The target is an acyl-CoA thioesterase from Chitinophagaceae, or possibly one domain of it. Its site combines a hydrophobic patch with an acidic stretch, and the binder is an antibody Fv.

Target sequence: MGRFEQLITVTEAHCDALQHVNNVVYVQWLQDIAAAHWNSKVPADINASVVWMLRKWEIEYKAQAFPDDVLRIDTWTGNHSAVTWDRHFTITRVVDNQTILTATSVWILIDQQIGKPKRIDEAILNVLA

Starting antibody: VH: QVQLQESGPGLVKPSETLSLTCTVSGFPISKNLLHWVRQAPGKGLEWLGVIYGNEWSEYNTPFTSRLTISVDTSKNQFSLKLSSVTAADTAVYYCARLSSRDPDHWGQGTLVTVSS VL: EIVLTQSPDFQSVTPKEKVTITCRASQSLSKALHWYQQKPDQSPKLLIKHASNLESGIPSRFSGSGSGTDFTLTINSLEAEDAATYYCQQRWQNPLTFGQGTKLEIK

Here is the predicted structure of the unmutated complex.
């Protein structure tokens, strides 16, 4: 269904002393692409009325990435409940198609005005259709 | 044998576009970060930008409005175009493969003079 | 952008002397600092990668040290062929930047 991708070039600033990407940096990239995907599609009135709150990350680190690697981050939505929506990710090194990371996150839809969970209706689901 | 070689006109008139090509042998350009660096006569080295295939590029801030780096994978070449040149753009231009894990590879450089 | 400041700009040296060139960064680079040698009419030649790792084929009289913001290139027992301009370069982040250069000449 709705898929979104971005390319990122690894620099030394992304890496720890062992010269591979810091695990926290990956999490930042995953949050950034999720926001970019939503923001690329969401109508302004919906975006003003709701916010997504992270409930859970599940991340599997499968290989290391190094300075000068070019990575492709892919993201797509999965199953939803009444108030949650799953989001899936892969990070792949472009040069050799090595899977670097897979992840799943669970997001809660929050009514921005009252600060409580809001039911995911067809208007919300259709944002990323 | 890895080789990078710059080519293009050595003289460009002010306000025109400087155009250079780097011909690469010994590795495919489509899977490598490829750079342009220049050096004005008697001056230091200045990084211009980098390209990865047809997918991604980044330019040094002063050049973002004037610089285009592009690739031709069928010829294993990548190119530089710098518009609206002035005498300040007179320099030796180098193409290079700069890598954290592999050895550096530099072209020999080509002098481009901007003059009427 | 990250500014690299080398010292000295120029040094006239006697063969067999120990020569020290410094590079100071405007922010921490960890070890993402590299040293180049450039002789007249030649492209830059990489000497040292990641502050202290000597490149293959480079004479052992060259060494590098430092981390963070302060880095040093040392030539132990200078040879005549070492007369050149030396540049530090950071690869911490784009834009890549170079120091202004240090020119070494033989007395």
């Amino acid at each position: 269904m709705g898929r979104f991708e971005q390319l990122i070039t690894v620099t030394e600033a992304h890496c720890d002393a062992l010269q591979h990407v810091n695990n926290v940096v990956y999490v930042q990239w995953l949050q950034d692409i999720a926001a970019a995907h939503w923001n690329s599609k969401v109508p302004a009135d919906i975006n003003a009325s709701v916010v997504w709150m992270l409930r859970k990350w599940e991340i599997e680190y499968k290989a290391q990435a190094f300075p000068d690697d070019v990575l492709r981050i892919d993201t797509w939505t999965g199953n939803h409940s009444a108030v949650t929506w799953d989001r899936h990710f892969t990070i792949t090194r472009v040069v050799d198609n090595q899977t670097i990371l897979t992840a799943t996150s669970v997001w809660i839809l929050i009514d921005q005005q009252i600060g409580k969970p809001k039911r995911i209706d067809e208007a919300i689901l259709n944002v990323l259709a | 044998q890895v080789q990078l070689q710059e080519s293009g006109p050595g003289l460009v008139k002010p306000s025109e576009t400087l155009s250079l090509t780097c011909t690469v042998s010994g590795f495919p350009i489509s899977k490598n970060l490829l750079h342009w660096v220049r050096q004005a006569p008697g001056k230091g080295l200045e990084w211009l930008g980098v390209i990865y295939g047809n997918e991604w590029s980044e330019y040094n801030t002063p050049f973002t409005s004037r610089l285009t780096i592009s690739v031709d994978t069928s010829k294993n070449q990548f190119s530089l175009k710098l518009s609206s040149v002035t005498a300040a753009d007179t320099a030796v231009y180098y193409c290079a493969r700069l890598s954290s894990r592999d050895p550096d590879h530099w072209g020999q450089g080509t002098l481009v003079t901007v003059s009427s | 952008e990250i500014v690299l400041t080398q010292s000295p700009d120029f040094q006239s040296v006697t063969p067999k002397e120990k020569v020290t060139i410094t590079c100071r960064a405007s922010q921490s680079l960890s070890k993402a600092l590299h040293w180049y040698q450039q002789k007249p009419d030649q492209s830059p030649k990489l000497l040292i990668k990641h502050a202290s790792n000597l490149e293959s084929g480079i004479p052992s009289r060259f060494s590098g040290s430092g981390s963070g913001t302060d880095f040093t290139l040392t030539i132990n027992s200078l040879e005549a062929e070492d007369a050149a301009t030396y540049y530090c370069q950071q690869r911490w982040q784009n834009p890549l930047t170079f120091g202004q250069g240090t020119k070494l000449e033989i007395k």

Heavy-chain residues carry the prefix H:, light-chain residues L:, and target residues none. Numbering is sequential along each chain, not by an antibody scheme. The hydrophobic patch comprises L7, V70, V94 and V95, while the acidic E12, D68 and D69 lie among T9, T11, A13, Q19, F66 and P67. Every structure and binding effect described here is computed rather than measured. Each design is built on and compared with the working design, the best so far.

What happens when H:E55V in CDR-H2 is paired with L:L96Y in CDR-L3? The glutamate only grazes L7, and the leucine has no stable target contact.

Result: The design ranks far better and becomes the working design. H:V55 packs against L7, and L:Y96 just reaches D68. A nonpolar valine probably suits the target's leucine better than a charged glutamate does, though neither substitution is tested alone.

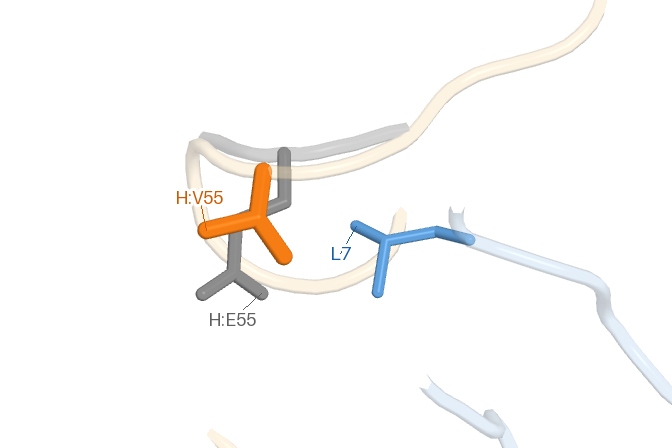
H:E55V beside L7, with the old side chain gray, the new one orange and the target blue. Throughout, dashed lines are the polar contacts of just the one model drawn; only those that persist from model to model count as bonds in the text.

How does the antibody fare with H:L33M in CDR-H1 and L:H50N in CDR-L2? The leucine rests against T9 and D68, and the histidine hydrogen-bonds to E12.

Result: It is predicted to bind far worse, and the pair is dropped. No reliable pose emerges, so the new contacts are unknown. Methionine may fit less snugly, or the shorter asparagine may miss E12.

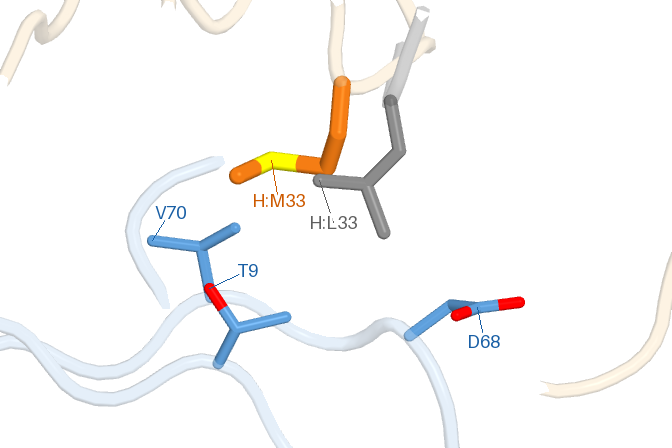
H:L33M with target residues T9, D68 and V70.

H:Y52 in CDR-H2 lies against V70 and V94. What does H:Y52V do?

Result: This substitution is expected to hurt greatly, so tyrosine stays. Valine keeps the contact with V70 but loses V94. It is hydrophobic, but apparently too short to span both target valines.

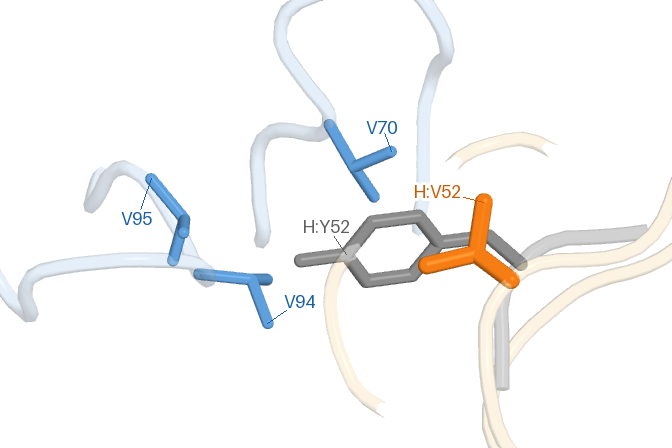
H:Y52V near V70, V94 and V95.

What follows from H:W56F in CDR-H2 together with L:R91S in CDR-L3? The tryptophan covers L7 and T9, while the arginine brushes E12.

Result: The calculation strongly disfavors the pair, which is not kept. H:F56 still meets L7 and T9, and L:S91 gains a hydrogen bond to E12, but H:L33 loses T9. A smaller ring may loosen the packing, or removing a positive charge near E12 may be costly.

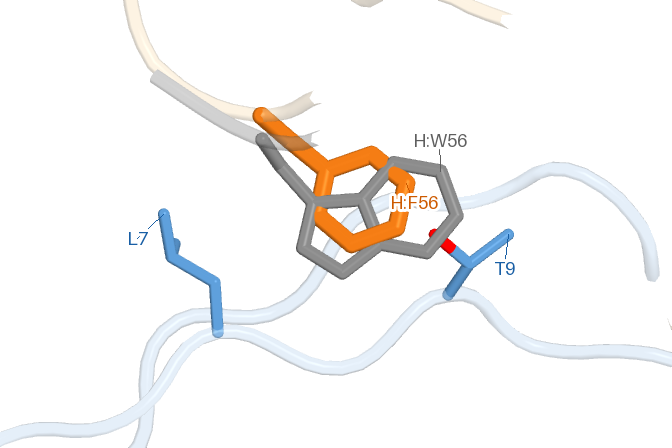
H:W56F beside L7 and T9.

How do H:S99T in CDR-H3 and L:W92Y in CDR-L3 affect the ranking? The serine lightly touches D68. The tryptophan packs against E12 and A13, and its backbone hydrogen-bonds to T11 and to the backbones of E12 and A13.

Result: The ranking is about the same, and the working design stands. Both new residues reproduce the old contacts, although H:R101 no longer rests on F66. The hydrogen bonds at L:92 use the main chain, which may explain why another aromatic ring is tolerated.

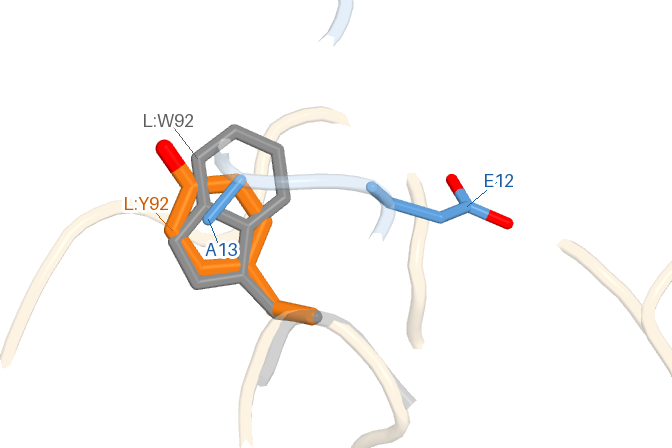
L:W92Y next to E12 and A13.

What if H:Y52L puts a leucine where the CDR-H2 tyrosine meets V70 and V94?

Result: The design ranks worse and is set aside. Leucine contacts V70 and V95, and H:W56 gains V70, but H:L33 loses T9 and H:V55 loses L7. Replacing the flat ring with a branched side chain seems to disturb the neighboring packing.

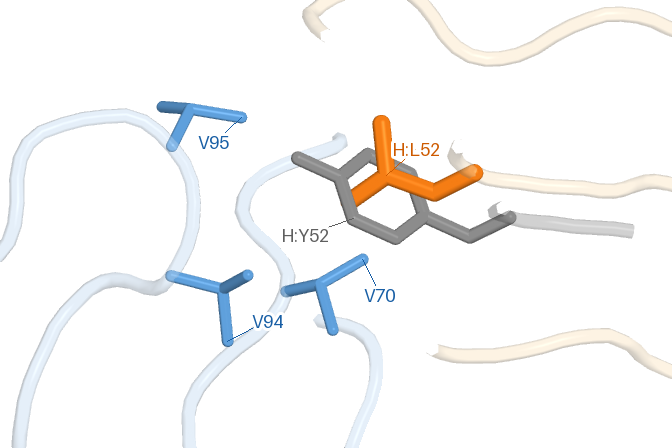
H:Y52L with V70, V94 and V95.

What is the effect of H:L33Y with L:W92Q? The CDR-H1 leucine sits against T9 and D68, while the CDR-L3 tryptophan lies on E12 and A13 and makes backbone hydrogen bonds along T11 to A13.

Result: Predicted binding is far worse, and neither substitution is retained. The antibody cannot be placed with confidence. Tyrosine may be too bulky at H:33, but the loss of the ring at L:92 could also matter.

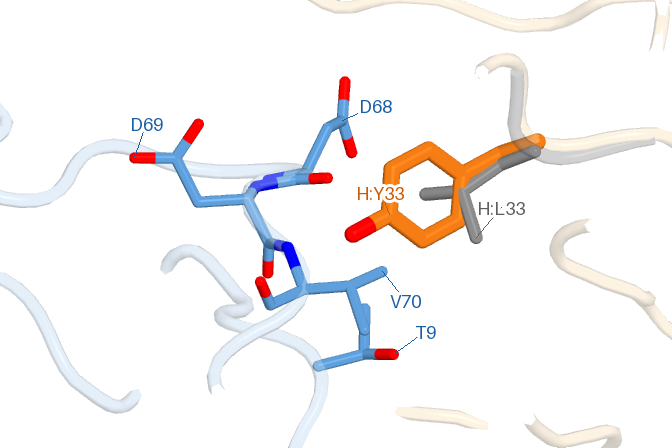
H:L33Y laid onto the working design's pose, with T9, D68, D69 and V70.

Where does a design with H:S30N in CDR-H1, plus L:W92Y and L:Q93E in CDR-L3, rank? The serine has no lasting target contact, the tryptophan engages T11, E12 and A13, and the glutamine skims T11 and A13.

Result: It ranks better, and all three substitutions enter the working design. H:N30 still makes no stable contact, L:Y92 preserves the packing and backbone bonds, and L:E93 skims the same residues. These contacts do not explain the gain, and no single substitution can be credited.

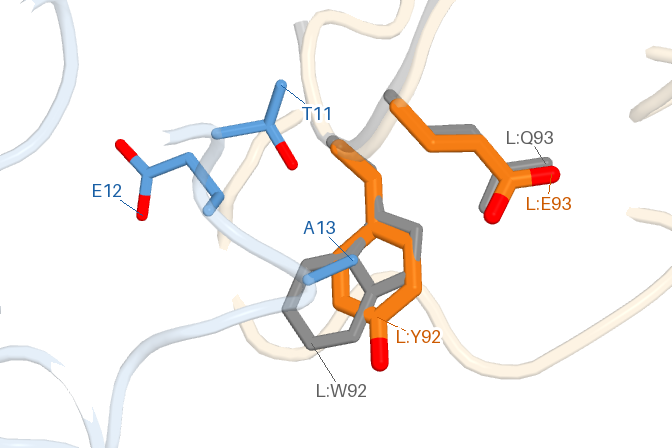
L:W92Y and L:Q93E beside T11, E12 and A13.

H:L98 in CDR-H3 makes only a glancing contact with D68. How does H:L98D fare?

Result: It is heavily disfavored by the calculation, which yields no dependable pose, so leucine remains. Aspartate may be repelled by D68, or it may remove hydrophobic support for the antibody's own loop.

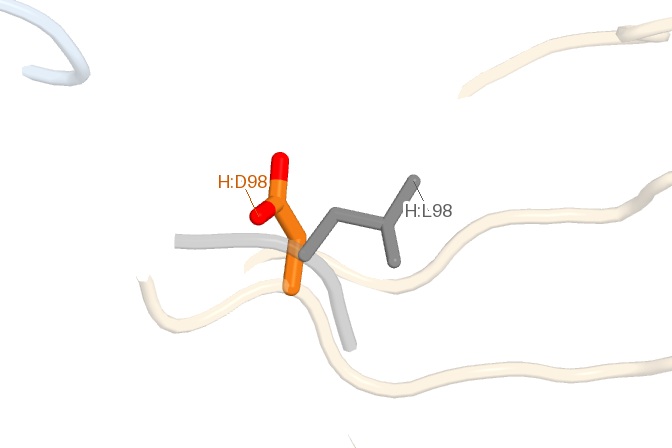
H:L98D laid onto the working design's pose, with no target residue close enough to draw.

What comes of combining H:K31L, H:W56Y and L:Y92L? The CDR-H1 lysine leans on V95, the CDR-H2 tryptophan covers L7 and T9, and the CDR-L3 tyrosine runs along T11, E12 and A13.

Result: The combination ranks far worse and is dropped. H:L31 keeps V95, but H:Y56 holds only T9. L:L92 retains its packing while losing the backbone bond to E12, and H:S100 loses a hydrogen bond to D68. These losses plausibly add up, though their shares are unknown.

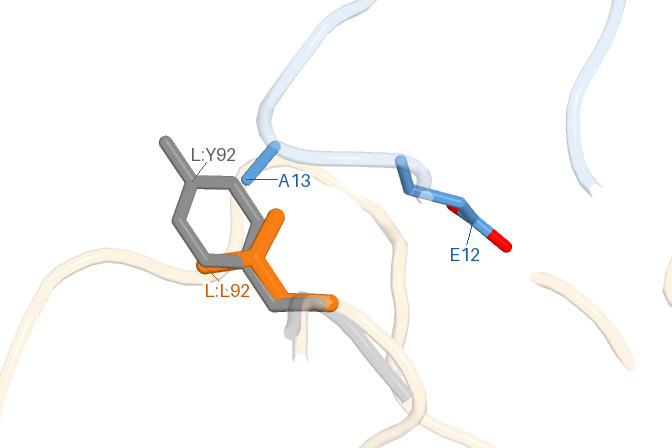
L:Y92L next to E12 and A13.

L:N94 in CDR-L3 has no stable contact with the target. What does L:N94Y do?

Result: The substitution is expected to help and joins the working design. L:Y94 packs against T11. Its larger side chain probably bridges a gap that asparagine leaves open.

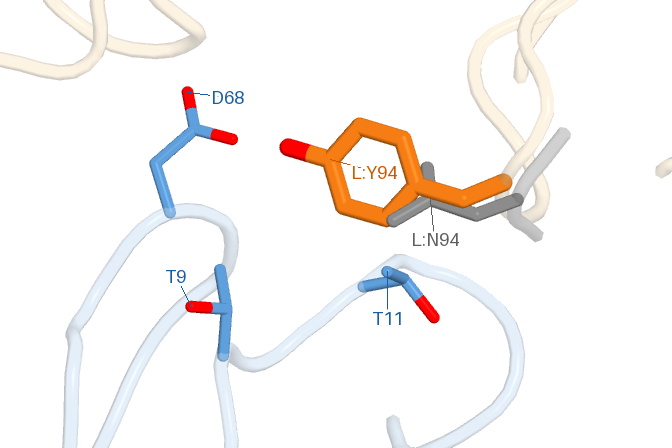
L:N94Y with T9, T11 and D68.

How does the antibody respond to H:K31E, H:Y52D and L:Y94N? The CDR-H1 lysine contacts V95, the CDR-H2 tyrosine V70 and V94, and the CDR-L3 tyrosine T11.

Result: It is predicted to bind far worse, with no trustworthy pose, and the working design is unchanged. Carboxylates are likely poor partners for the valine patch of an already acidic site, and L:Y94N also undoes the preceding gain.

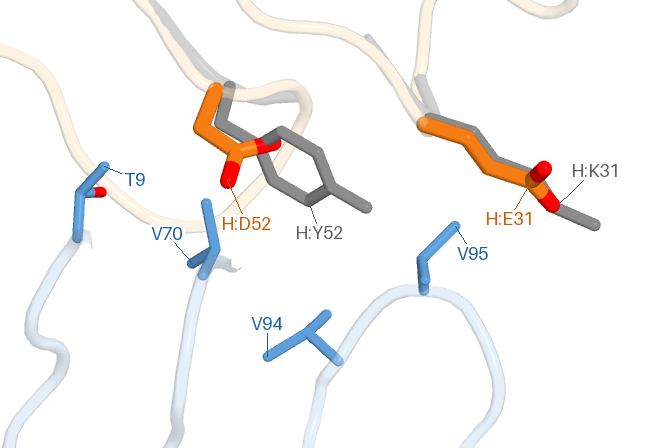
H:Y52D and H:K31E laid onto the working design's pose, with T9, V70, V94 and V95.

H:R101 in CDR-H3 forms a salt bridge with D69 and a hydrogen bond to the backbone of P67. What is the effect of H:R101K?

Result: The design ranks about the same, and arginine is kept. Lysine makes neither interaction and merely brushes F66, so the contacts do not explain the tolerance. Perhaps a positive charge near the acidic stretch is enough.

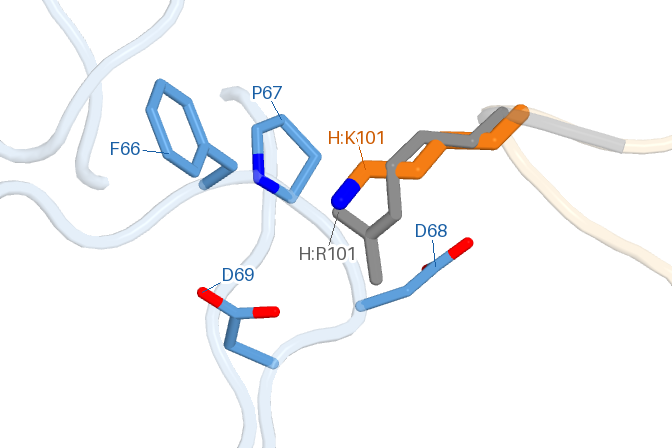
H:R101K near F66, P67, D68 and D69.

What happens with H:V55M, H:S100K and L:Y94S together? The CDR-H2 valine rests on L7 and the CDR-L3 tyrosine on T11. The CDR-H3 serine hydrogen-bonds to the backbone of P67 and, through both side chain and backbone, to D68.

Result: The set is expected to hurt greatly and is discarded. H:M55 reaches L7 and V94. H:K100 forms a salt bridge with E12 and packs against P67, but of the serine's hydrogen bonds it keeps only the backbone one to D68. L:S94 loses T11, and H:R101 loses its bond to P67. The lost contacts apparently outweigh the new ones.

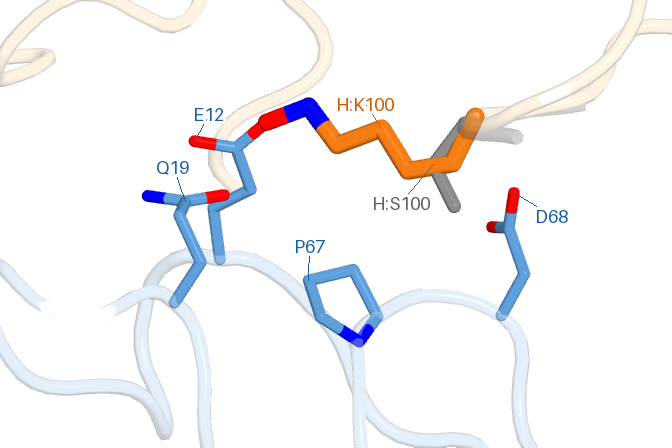
H:S100K with E12, Q19, P67 and D68.

How does H:Y52F, at the CDR-H2 position that touches V70 and V94, affect the ranking?

Result: It makes little difference, and tyrosine stays in the working design. Phenylalanine packs against V70, V94 and V95. Set beside valine and leucine, this suggests that the aromatic ring matters and the hydroxyl is dispensable.

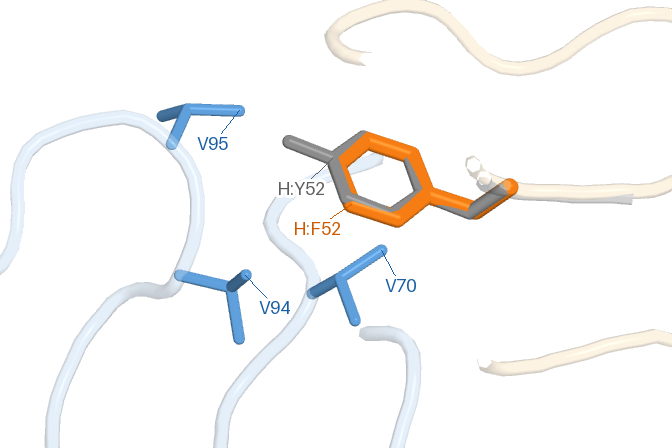
H:Y52F beside V70, V94 and V95.

What do H:Y52L and H:N54S in CDR-H2 do alongside L:Y94K in CDR-L3? H:Y52 contacts V70 and V94, H:N54 has no persistent target contact, and L:Y94 lies against T11.

Result: The design ranks far worse and is not adopted. H:L52 meets V70 and V95, H:S54 makes no stable contact, and L:K94 only grazes T9 and T11. As with H:Y52L alone, H:W56 gains V70 while H:L33 loses T9 and H:V55 loses L7. H:R101 also trades its bond to P67 for packing against F66. Losing both aromatic rings is the likely cost.

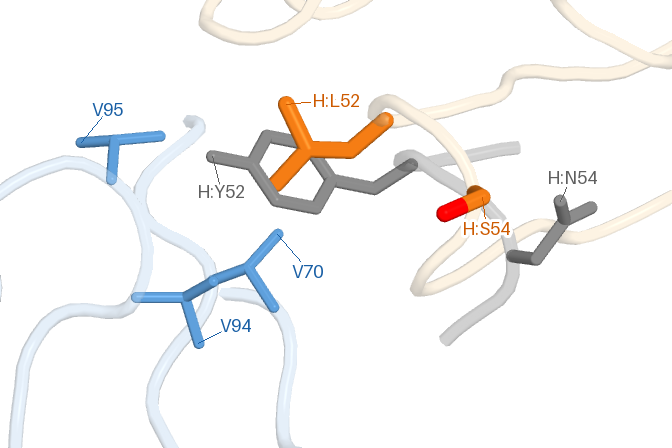
H:Y52L and H:N54S near V70, V94 and V95.

The best design overall carries H:S30N, H:E55V, L:W92Y, L:Q93E, L:N94Y and L:L96Y. It ranks far better than the starting antibody, and its interface is predicted with confidence.

Final antibody: VH: QVQLQESGPGLVKPSETLSLTCTVSGFPINKNLLHWVRQAPGKGLEWLGVIYGNVWSEYNTPFTSRLTISVDTSKNQFSLKLSSVTAADTAVYYCARLSSRDPDHWGQGTLVTVSS VL: EIVLTQSPDFQSVTPKEKVTITCRASQSLSKALHWYQQKPDQSPKLLIKHASNLESGIPSRFSGSGSGTDFTLTINSLEAEDAATYYCQQRYEYPYTFGQGTKLEIK

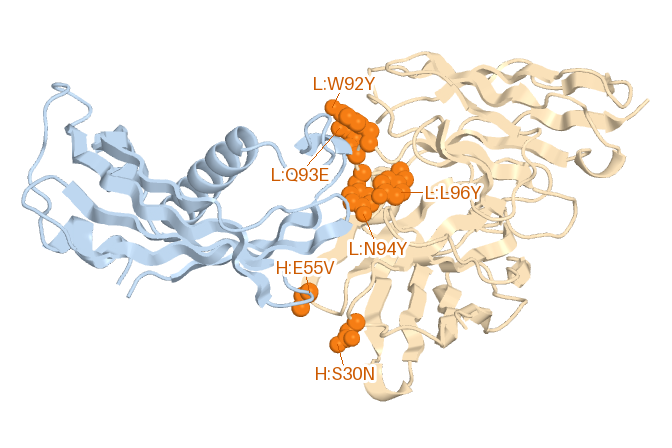
The whole final complex, with the target pale blue, the antibody pale orange and the side chains that differ from the start as orange spheres.

On the hydrophobic side of this target, the predictions favor broad nonpolar packing: tyrosine or phenylalanine at H:52 over V70 and V94, valine at H:55 against L7, and tryptophan at H:56 over L7 and T9. H:K31 on V95 and H:L33 on T9 and D68 complete this surface. Of these positions, only H:52 is tested alone.

Along T11 to A13, they favor tyrosine at L:94 and an aromatic residue at L:92 with its backbone hydrogen bonds intact, while L:A32 and L:H50 meet E12. Around P67 to D69, the preferred arrangement has a small hydrogen-bonding serine at H:100, arginine or lysine at H:101, and leucine at H:98.

The calculation disfavors smaller aliphatic residues at H:52 and aspartate at H:98. It also disfavors combinations that set acids against the valine patch, replace H:L33, shrink H:W56 or remove the ring at L:94, even when they add a hydrogen bond or salt bridge elsewhere.